Target, a DUF306 domain-containing protein from Rhodobacterales: MLRVVLITSLLLPSACTGDETLSAYGAAGTEWQLQSIDGSAFAAKAILTFPEPGKIAGQAPCNRFLGSQTAPYPWFETGPLAVTRMACPELEAEDAFLKALQKMTLAEVSGDVLILSNEAGREMLFKAGG

Starting minibinder, 89 residues: GPFEKYAGRQDEKEVERFLRKQIEHLEEMRAAKEEYERGGMTEEERREVEAVRRVSRRLKERLPYITAGLDSEEIEELKREFVEAFDEL

Folding the sequences together gives this model.
Amino acid sequence: MLRVVLITSLLLPSACTGDETLSAYGAAGTEWQLQSIDGSAFAAKAILTFPEPGKIAGQAPCNRFLGSQTAPYPWFETGPLAVTRMACPELEAEDAFLKALQKMTLAEVSGDVLILSNEAGREMLFKAGG
Amino acid sequence: GPFEKYAGRQDEKEVERFLRKQIEHLEEMRAAKEEYERGGMTEEERREVEAVRRVSRRLKERLPYITAGLDSEEIEELKREFVEAFDEL
């Protein structure tokens, strides 16, 4: 559990529970469908979710994944991802998706659009899906 | 605080691009809000404006950490433009 503390004051509140992550901004409960990486349309299906504060999960082209995302908005930072081990024809696309996701450092949420980006100029565009 | 760990992680070009997009989004929402108000704002339209305001308020609060260590004239101007765009929404 990452403590959101500072001022780890003496009354150190364990778990003052304000959600500072993307899930506080409407990302929770939404299936974010990947549209493009670096402006190029993504040909396979990839879905990103924020199932609870501090968590990131979804469906990559072949496999489900789960991990942590505890950075406060607008920062973005995945922890290690646990990924299932299904083989399917889209493994190359899945590798591109998961590798890009793990390099993202900023997030922008705007209505039904989520954009992840990083210092190298990489960008992932998602739309809310239903 | 929770933001100090993240302060200064972005370089100037990344921050400039990010702030320009945020300013553009706020300006687009302000224009949409004006149009909504002319037609009598629906509840859905009100929620859309409030959602953008809430996200942008959090960004404004965190701006000193996002821009930590960046003091160019361009960054300072973008910070002012962002705050002005937010205040006008």

The site centered on a target loop bearing Pro72, Tyr73, Pro74 and Trp75. It also took in the target's Glu20 and Tyr25, a strand running from Thr105 to Ser110, and the acidic Glu119 and Glu123. The binder met this surface with its N-terminal loop and two helices. All structures and binding outcomes described here were predicted by a model, not measured. Each design was made from the template, the best sequence up to that point.

The first substitution, D11S, replaced a binder loop aspartate that only grazed the target's Glu119. The design ranked higher and became the template. Ser11 rested against Glu119, while the binder's Phe18 lost contact with target Glu108. Removing a negative charge beside a glutamate probably eased repulsion.

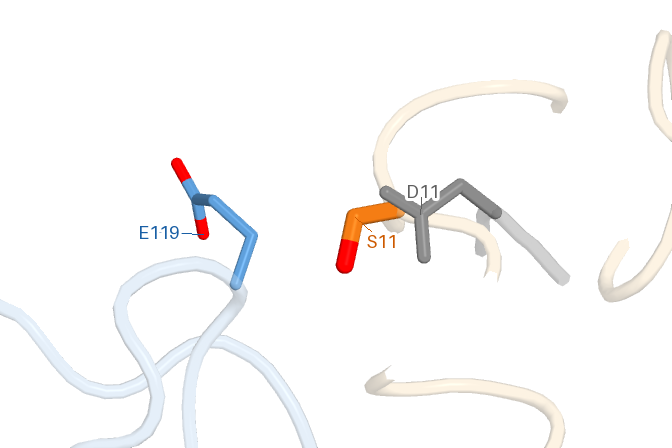
D11S beside Glu119, with the old side chain in gray, the new one in orange and the target in blue. The close-ups each come from a single predicted structure, whose polar contacts are dashed; a bond that most other predictions lack is treated as absent in the text.

R62E changed a helix 2 arginine that formed a salt bridge with the target's Glu20 and hydrogen bonds with its Tyr25 and the backbone of Tyr73. This was computed to be strongly unfavorable, and the template stood. The binder could not be placed with confidence. Glutamate cannot donate those hydrogen bonds and would likely repel Glu20.

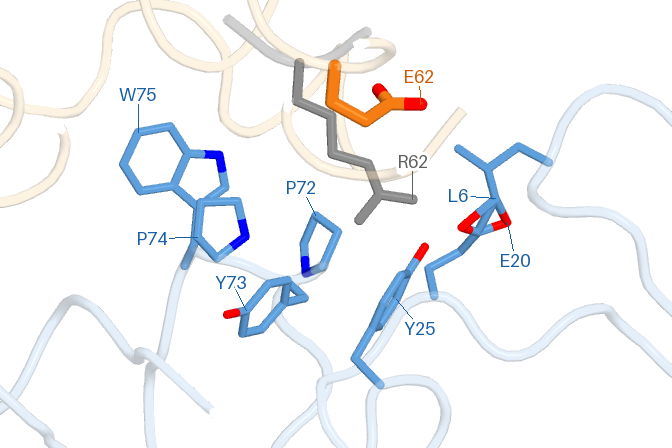
R62E among target residues including Glu20, Tyr25 and Tyr73.

H25K and V55R were made together. The binder's His25, in helix 1, had touched target Ser110, and its Val55, in helix 2, had lain against target Tyr25 and Tyr73. The pair ranked higher and was carried forward. Lys25 leaned on target Glu108, while Arg55 kept both tyrosine contacts and added a hydrogen bond to the backbone of target Val109. The binder's Arg54 also gained contacts with target Ala24 and Tyr25. Arginine's long stem and polar tip may suit this spot, although the two substitutions were not tested apart.

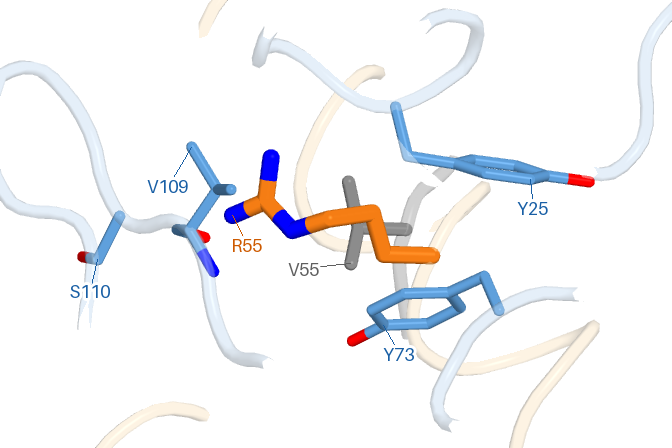
V55R with the target's Tyr25, Tyr73, Val109 and Ser110.

R58V with R62E replaced two helix 2 arginines. Arg58 had packed against and hydrogen-bonded to target Tyr25, and Arg62 had engaged the target's Tyr73 backbone and Trp75. The design ranked far lower and was dropped. No reliable pose emerged, as with R62E alone, so the charge reversal may have been enough to explain the result.

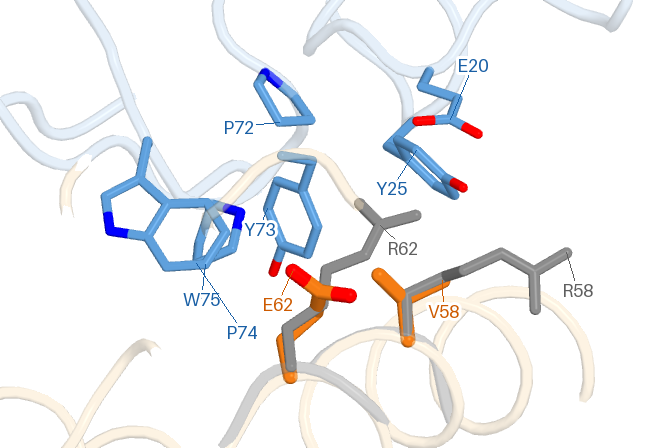
R58V and R62E laid onto the earlier design's pose, near target Glu20, Tyr25, Tyr73 and Trp75.

F3H altered a binder loop phenylalanine that sat against the target's Pro72 and Trp75. It was computed to be highly unfavorable, and Phe3 stayed. Histidine touched the same residues, and the binder's Tyr6 even gained a hydrogen bond to target Glu77, so the contacts did not explain the loss. Perhaps the smaller, more polar ring covered this nonpolar patch less well.

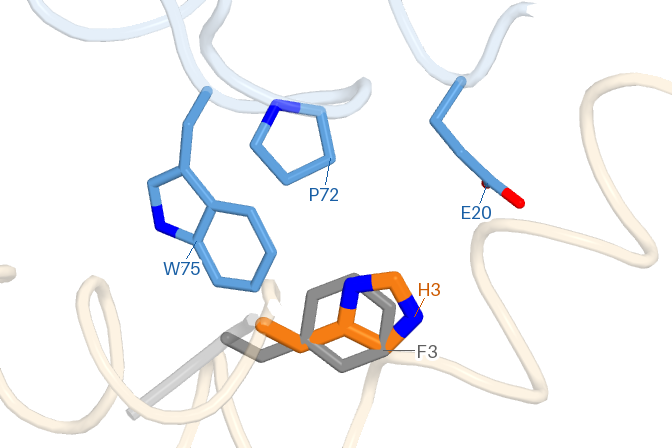
F3H with the target's Glu20, Pro72 and Trp75.

In helix 1, E14Q replaced a glutamate that hydrogen-bonded to target Thr105 and the Glu119 backbone, and lay against Leu106, Asn118 and the like-charged Glu119. Ranking higher, this design became the template. Gln14 kept the packing and the Thr105 bond, and its backbone partner became target Ser117. The amide likely preserved the fit while relieving repulsion.

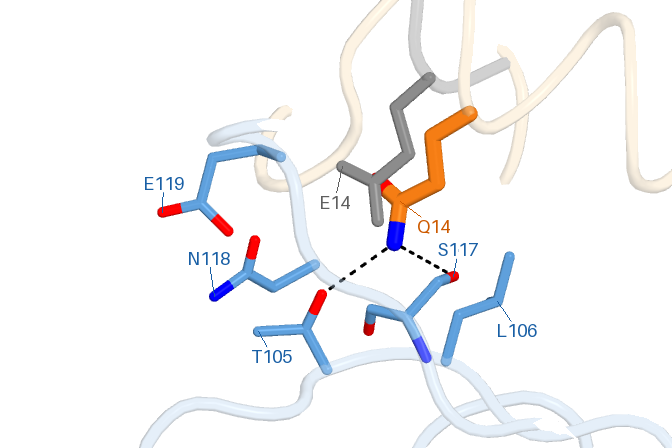
E14Q surrounded by target Thr105, Leu106, Ser117, Asn118 and Glu119.

Q14D and F18W changed that glutamine, with its bonds to target Thr105 and Ser117, and a helix 1 phenylalanine that contacted target Pro74, Leu106 and Glu108. The combination ranked far lower and was set aside. The model found no convincing placement. Aspartate restored a negative charge on a shorter side chain, and tryptophan may have been too bulky; either could have been responsible.

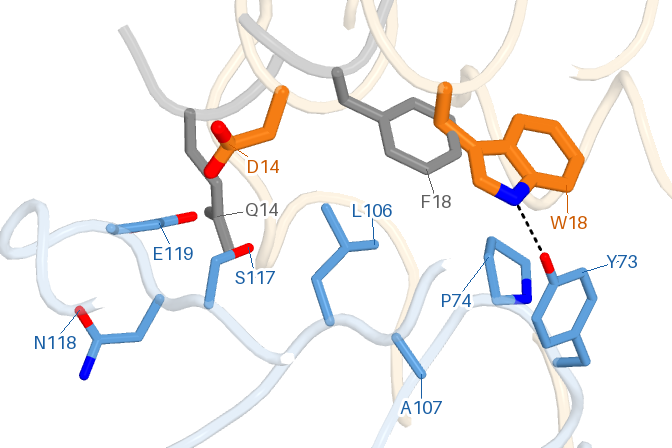
Q14D and F18W near target residues including Pro74, Leu106, Ser117 and Glu119.

Y6V was paired with Q22Y. The binder's loop residue Tyr6 had covered target Ala71, Pro72 and Trp75, whereas its Gln22, in helix 1, had only brushed target Tyr73 and Glu108. The pair was computed to be strongly unfavorable and was not kept. The pose was uncertain. Valine probably could not cover what the ring had, though crowding from Tyr22 was also possible.

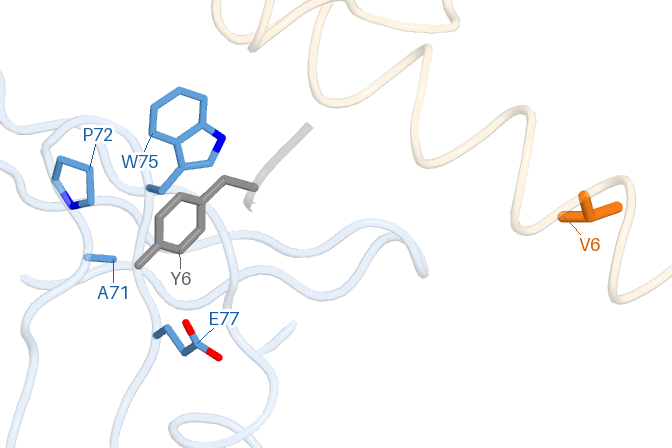
Y6V laid onto the earlier design's pose, beside target Ala71, Pro72, Trp75 and Glu77.

Y6W and I66A enlarged the same tyrosine and shortened a helix 2 isoleucine that rested on target Pro74 and Trp75. This design ranked far below the template and was discarded. It gave no dependable complex. Both positions bordered Trp75, so an oversized ring, a cavity or both may have disturbed the packing around it.

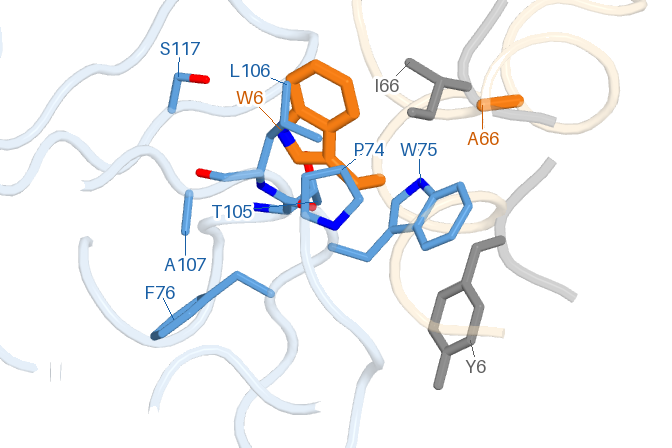
Y6W and I66A laid onto the earlier design's pose, with target residues including Pro74, Trp75 and Leu106.

F3L and S11K both fell in the binder's loop, where Phe3 met target Pro72 and Trp75 and Ser11 met target Glu119. They were computed to be highly unfavorable, leaving the template unchanged. The binder's position was unresolved. Loss of the aromatic ring was a plausible cause, given the sensitivity seen with F3H, but the lysine could have contributed.

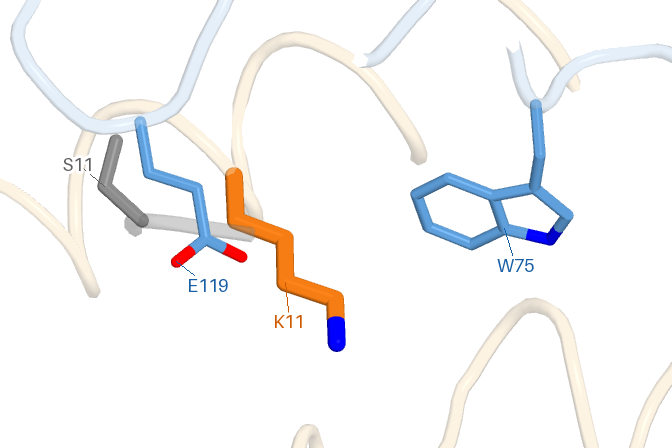
S11K with the target's Trp75 and Glu119.

F3Y and R17K changed the ring lying on target Pro72 and Trp75 and a helix 1 arginine salt-bridged to target Glu123. The design ranked higher, and both substitutions entered the template. Tyr3 retained the packing and added a hydrogen bond to target Glu20, while Lys17 kept the salt bridge. The added bond offered a possible reason, though neither change was isolated.

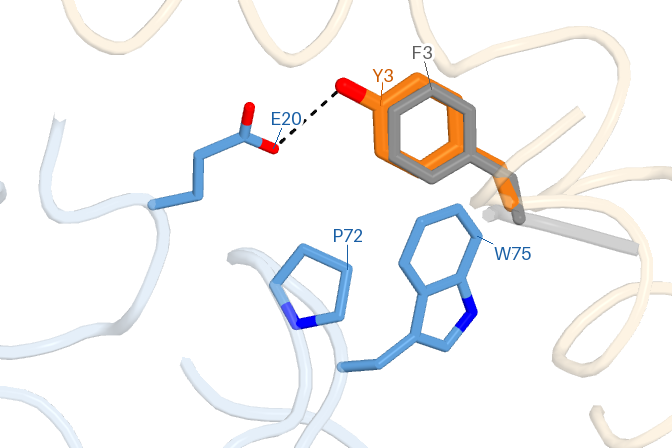
F3Y beside target Glu20, Pro72 and Trp75.

K25H and R58A replaced a binder lysine that now touched target Ser110 and the arginine hydrogen-bonded to target Tyr25. The pair was computed to be favorable and was adopted. The restored His25 hydrogen-bonded to Ser110, and Ala58 still touched the tyrosine. The gain may have come from the histidine's bond, from thinning a cluster of arginines on helix 2, or from both.

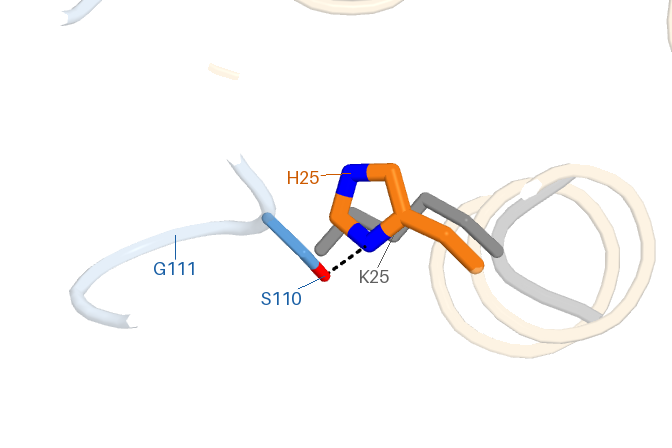
K25H next to the target's Ser110 and Gly111.

F18I exchanged the binder ring that spanned target Pro74, Leu106 and Glu108 for a branched side chain. It ranked lower, so Phe18 remained. Ile18 kept Leu106 and Glu108 but missed Pro74, and losses elsewhere included the salt bridge from binder Arg9 to target Glu77. Isoleucine seemed too short to link the target's loop and strand.

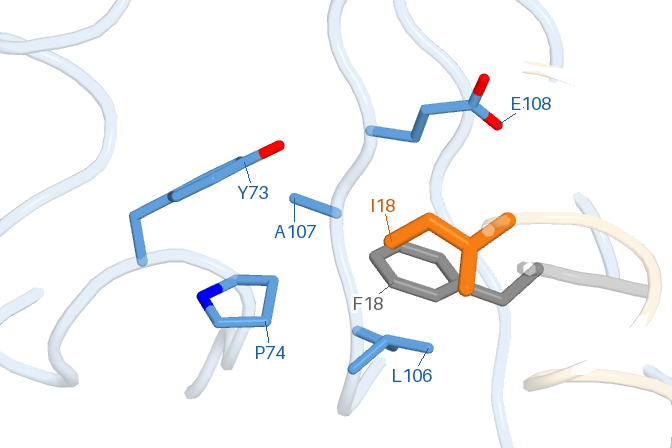
F18I among target residues including Pro74, Leu106 and Glu108.

Y6I replaced the binder tyrosine lying across target Ala71, Pro72 and Trp75. The substitution was computed to be strongly unfavorable and was dropped. Ile6 reached only Trp75. Hydrophobicity alone was apparently insufficient here without the tyrosine's length and flat face.

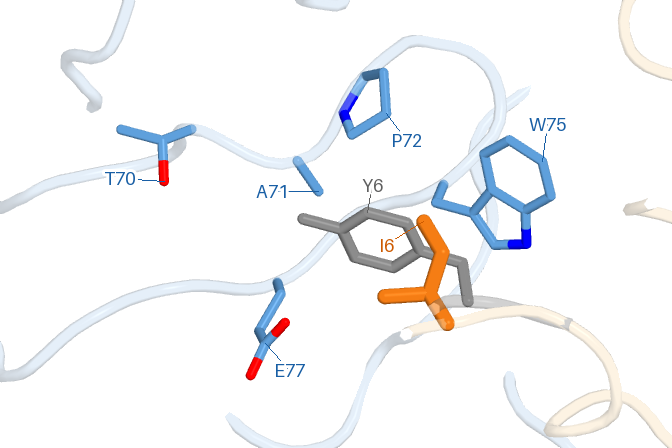
Y6I near target residues including Ala71, Pro72 and Trp75.

Q14L and F18L put leucines where binder Gln14 had bonded to target Thr105 and Phe18 had touched target Pro74, Leu106 and Glu108. The design ranked lower and was not carried forward. Leu14 stayed against target Leu106 and Glu119 but lost Thr105 and Asn118, and Leu18 held only Leu106. The missing hydrogen bond and the thinner packing could each have mattered.

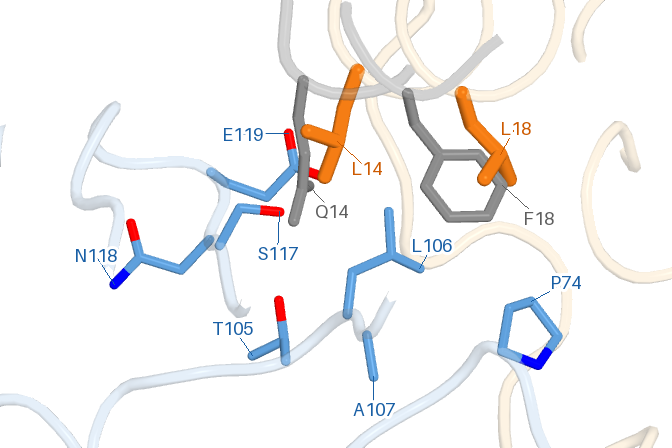
Q14L and F18L with target residues including Pro74, Thr105, Leu106 and Glu119.

Y3F and L59R altered the binder tyrosine bonded to target Glu20 and a helix 2 leucine nestled against target Tyr73 and Pro74. Computed to be unfavorable, the pair was set aside. Phe3 kept its packing without the Glu20 bond, and Arg59 hydrogen-bonded to Tyr73 but left Pro74. Either loss, or a charge in a largely nonpolar spot, might explain the decline.

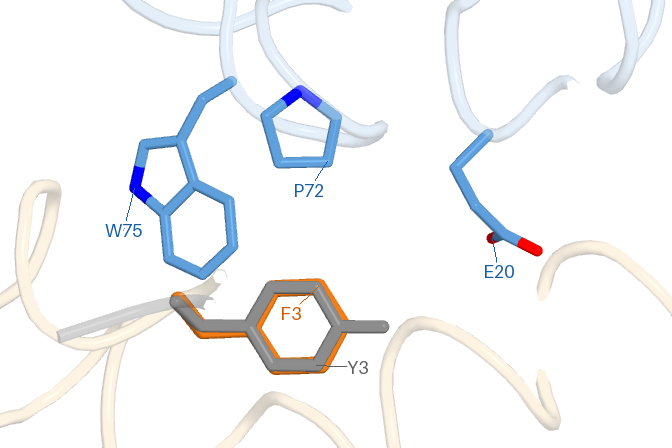
Y3F with the target's Glu20, Pro72 and Trp75.

F18E and R55L replaced the binder ring on target Pro74, Leu106 and Glu108 and the arginine that reached past target Tyr25 and Tyr73 to the Val109 backbone. The design ranked far lower, and the template stood. Glu18 scarcely reached Leu106, Leu55 kept the tyrosines but lost the backbone bond, and binder Gln14 let go of target Thr105. An acid on a nonpolar patch near Glu108 was probably costly, although its share could not be separated.

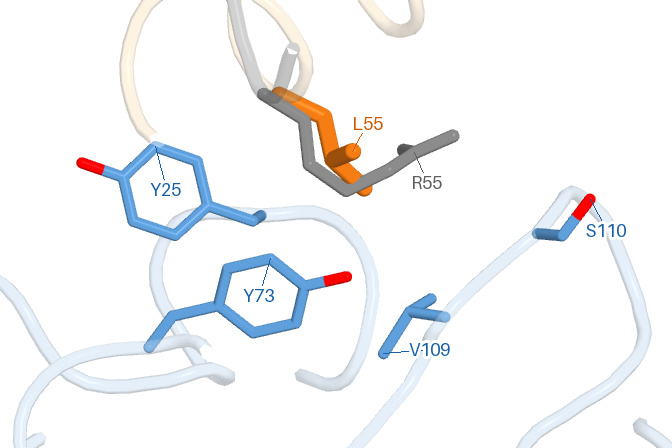
R55L beside target Tyr25, Tyr73, Val109 and Ser110.

The best design overall carried F3Y, D11S, E14Q, R17K, V55R and R58A, and ranked far higher than the start: GPYEKYAGRQSEKQVEKFLRKQIEHLEEMRAAKEEYERGGMTEEERREVEAVRRRSRALKERLPYITAGLDSEEIEELKREFVEAFDEL

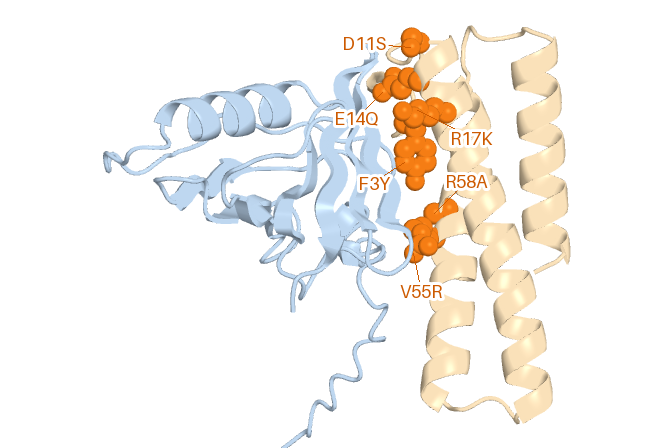
The whole final complex, with the target in pale blue, the binder in pale orange and side chains that differ from the start as orange spheres.

The predictions favored a binder that enclosed the target's Pro72 to Trp75 loop with aromatic rings: tyrosine or phenylalanine at binder position 3, tyrosine at 6, and phenylalanine at 18, which also reached the strand. The binder's Leu59, Tyr65 and Ile66 completed this nonpolar cover, though none was varied alone. Around it, the favored polar residues were Arg62 toward the target's Tyr25 and Tyr73 backbone, and neutral Ser11 and Gln14 beside target Glu119. With support only from paired substitutions, the predictions also favored Arg55 toward target Val109 and Lys17 toward target Glu123, and accepted histidine or lysine at binder position 25 and alanine at 58.

The changes to avoid, by these predictions, were acids at binder positions 11, 14 and 62, and probably 18, on a site already rich in glutamates. Histidine at position 3 and aliphatic side chains in place of the rings at 6 and 18 also ranked lower, as did both paired designs that enlarged a ring to tryptophan.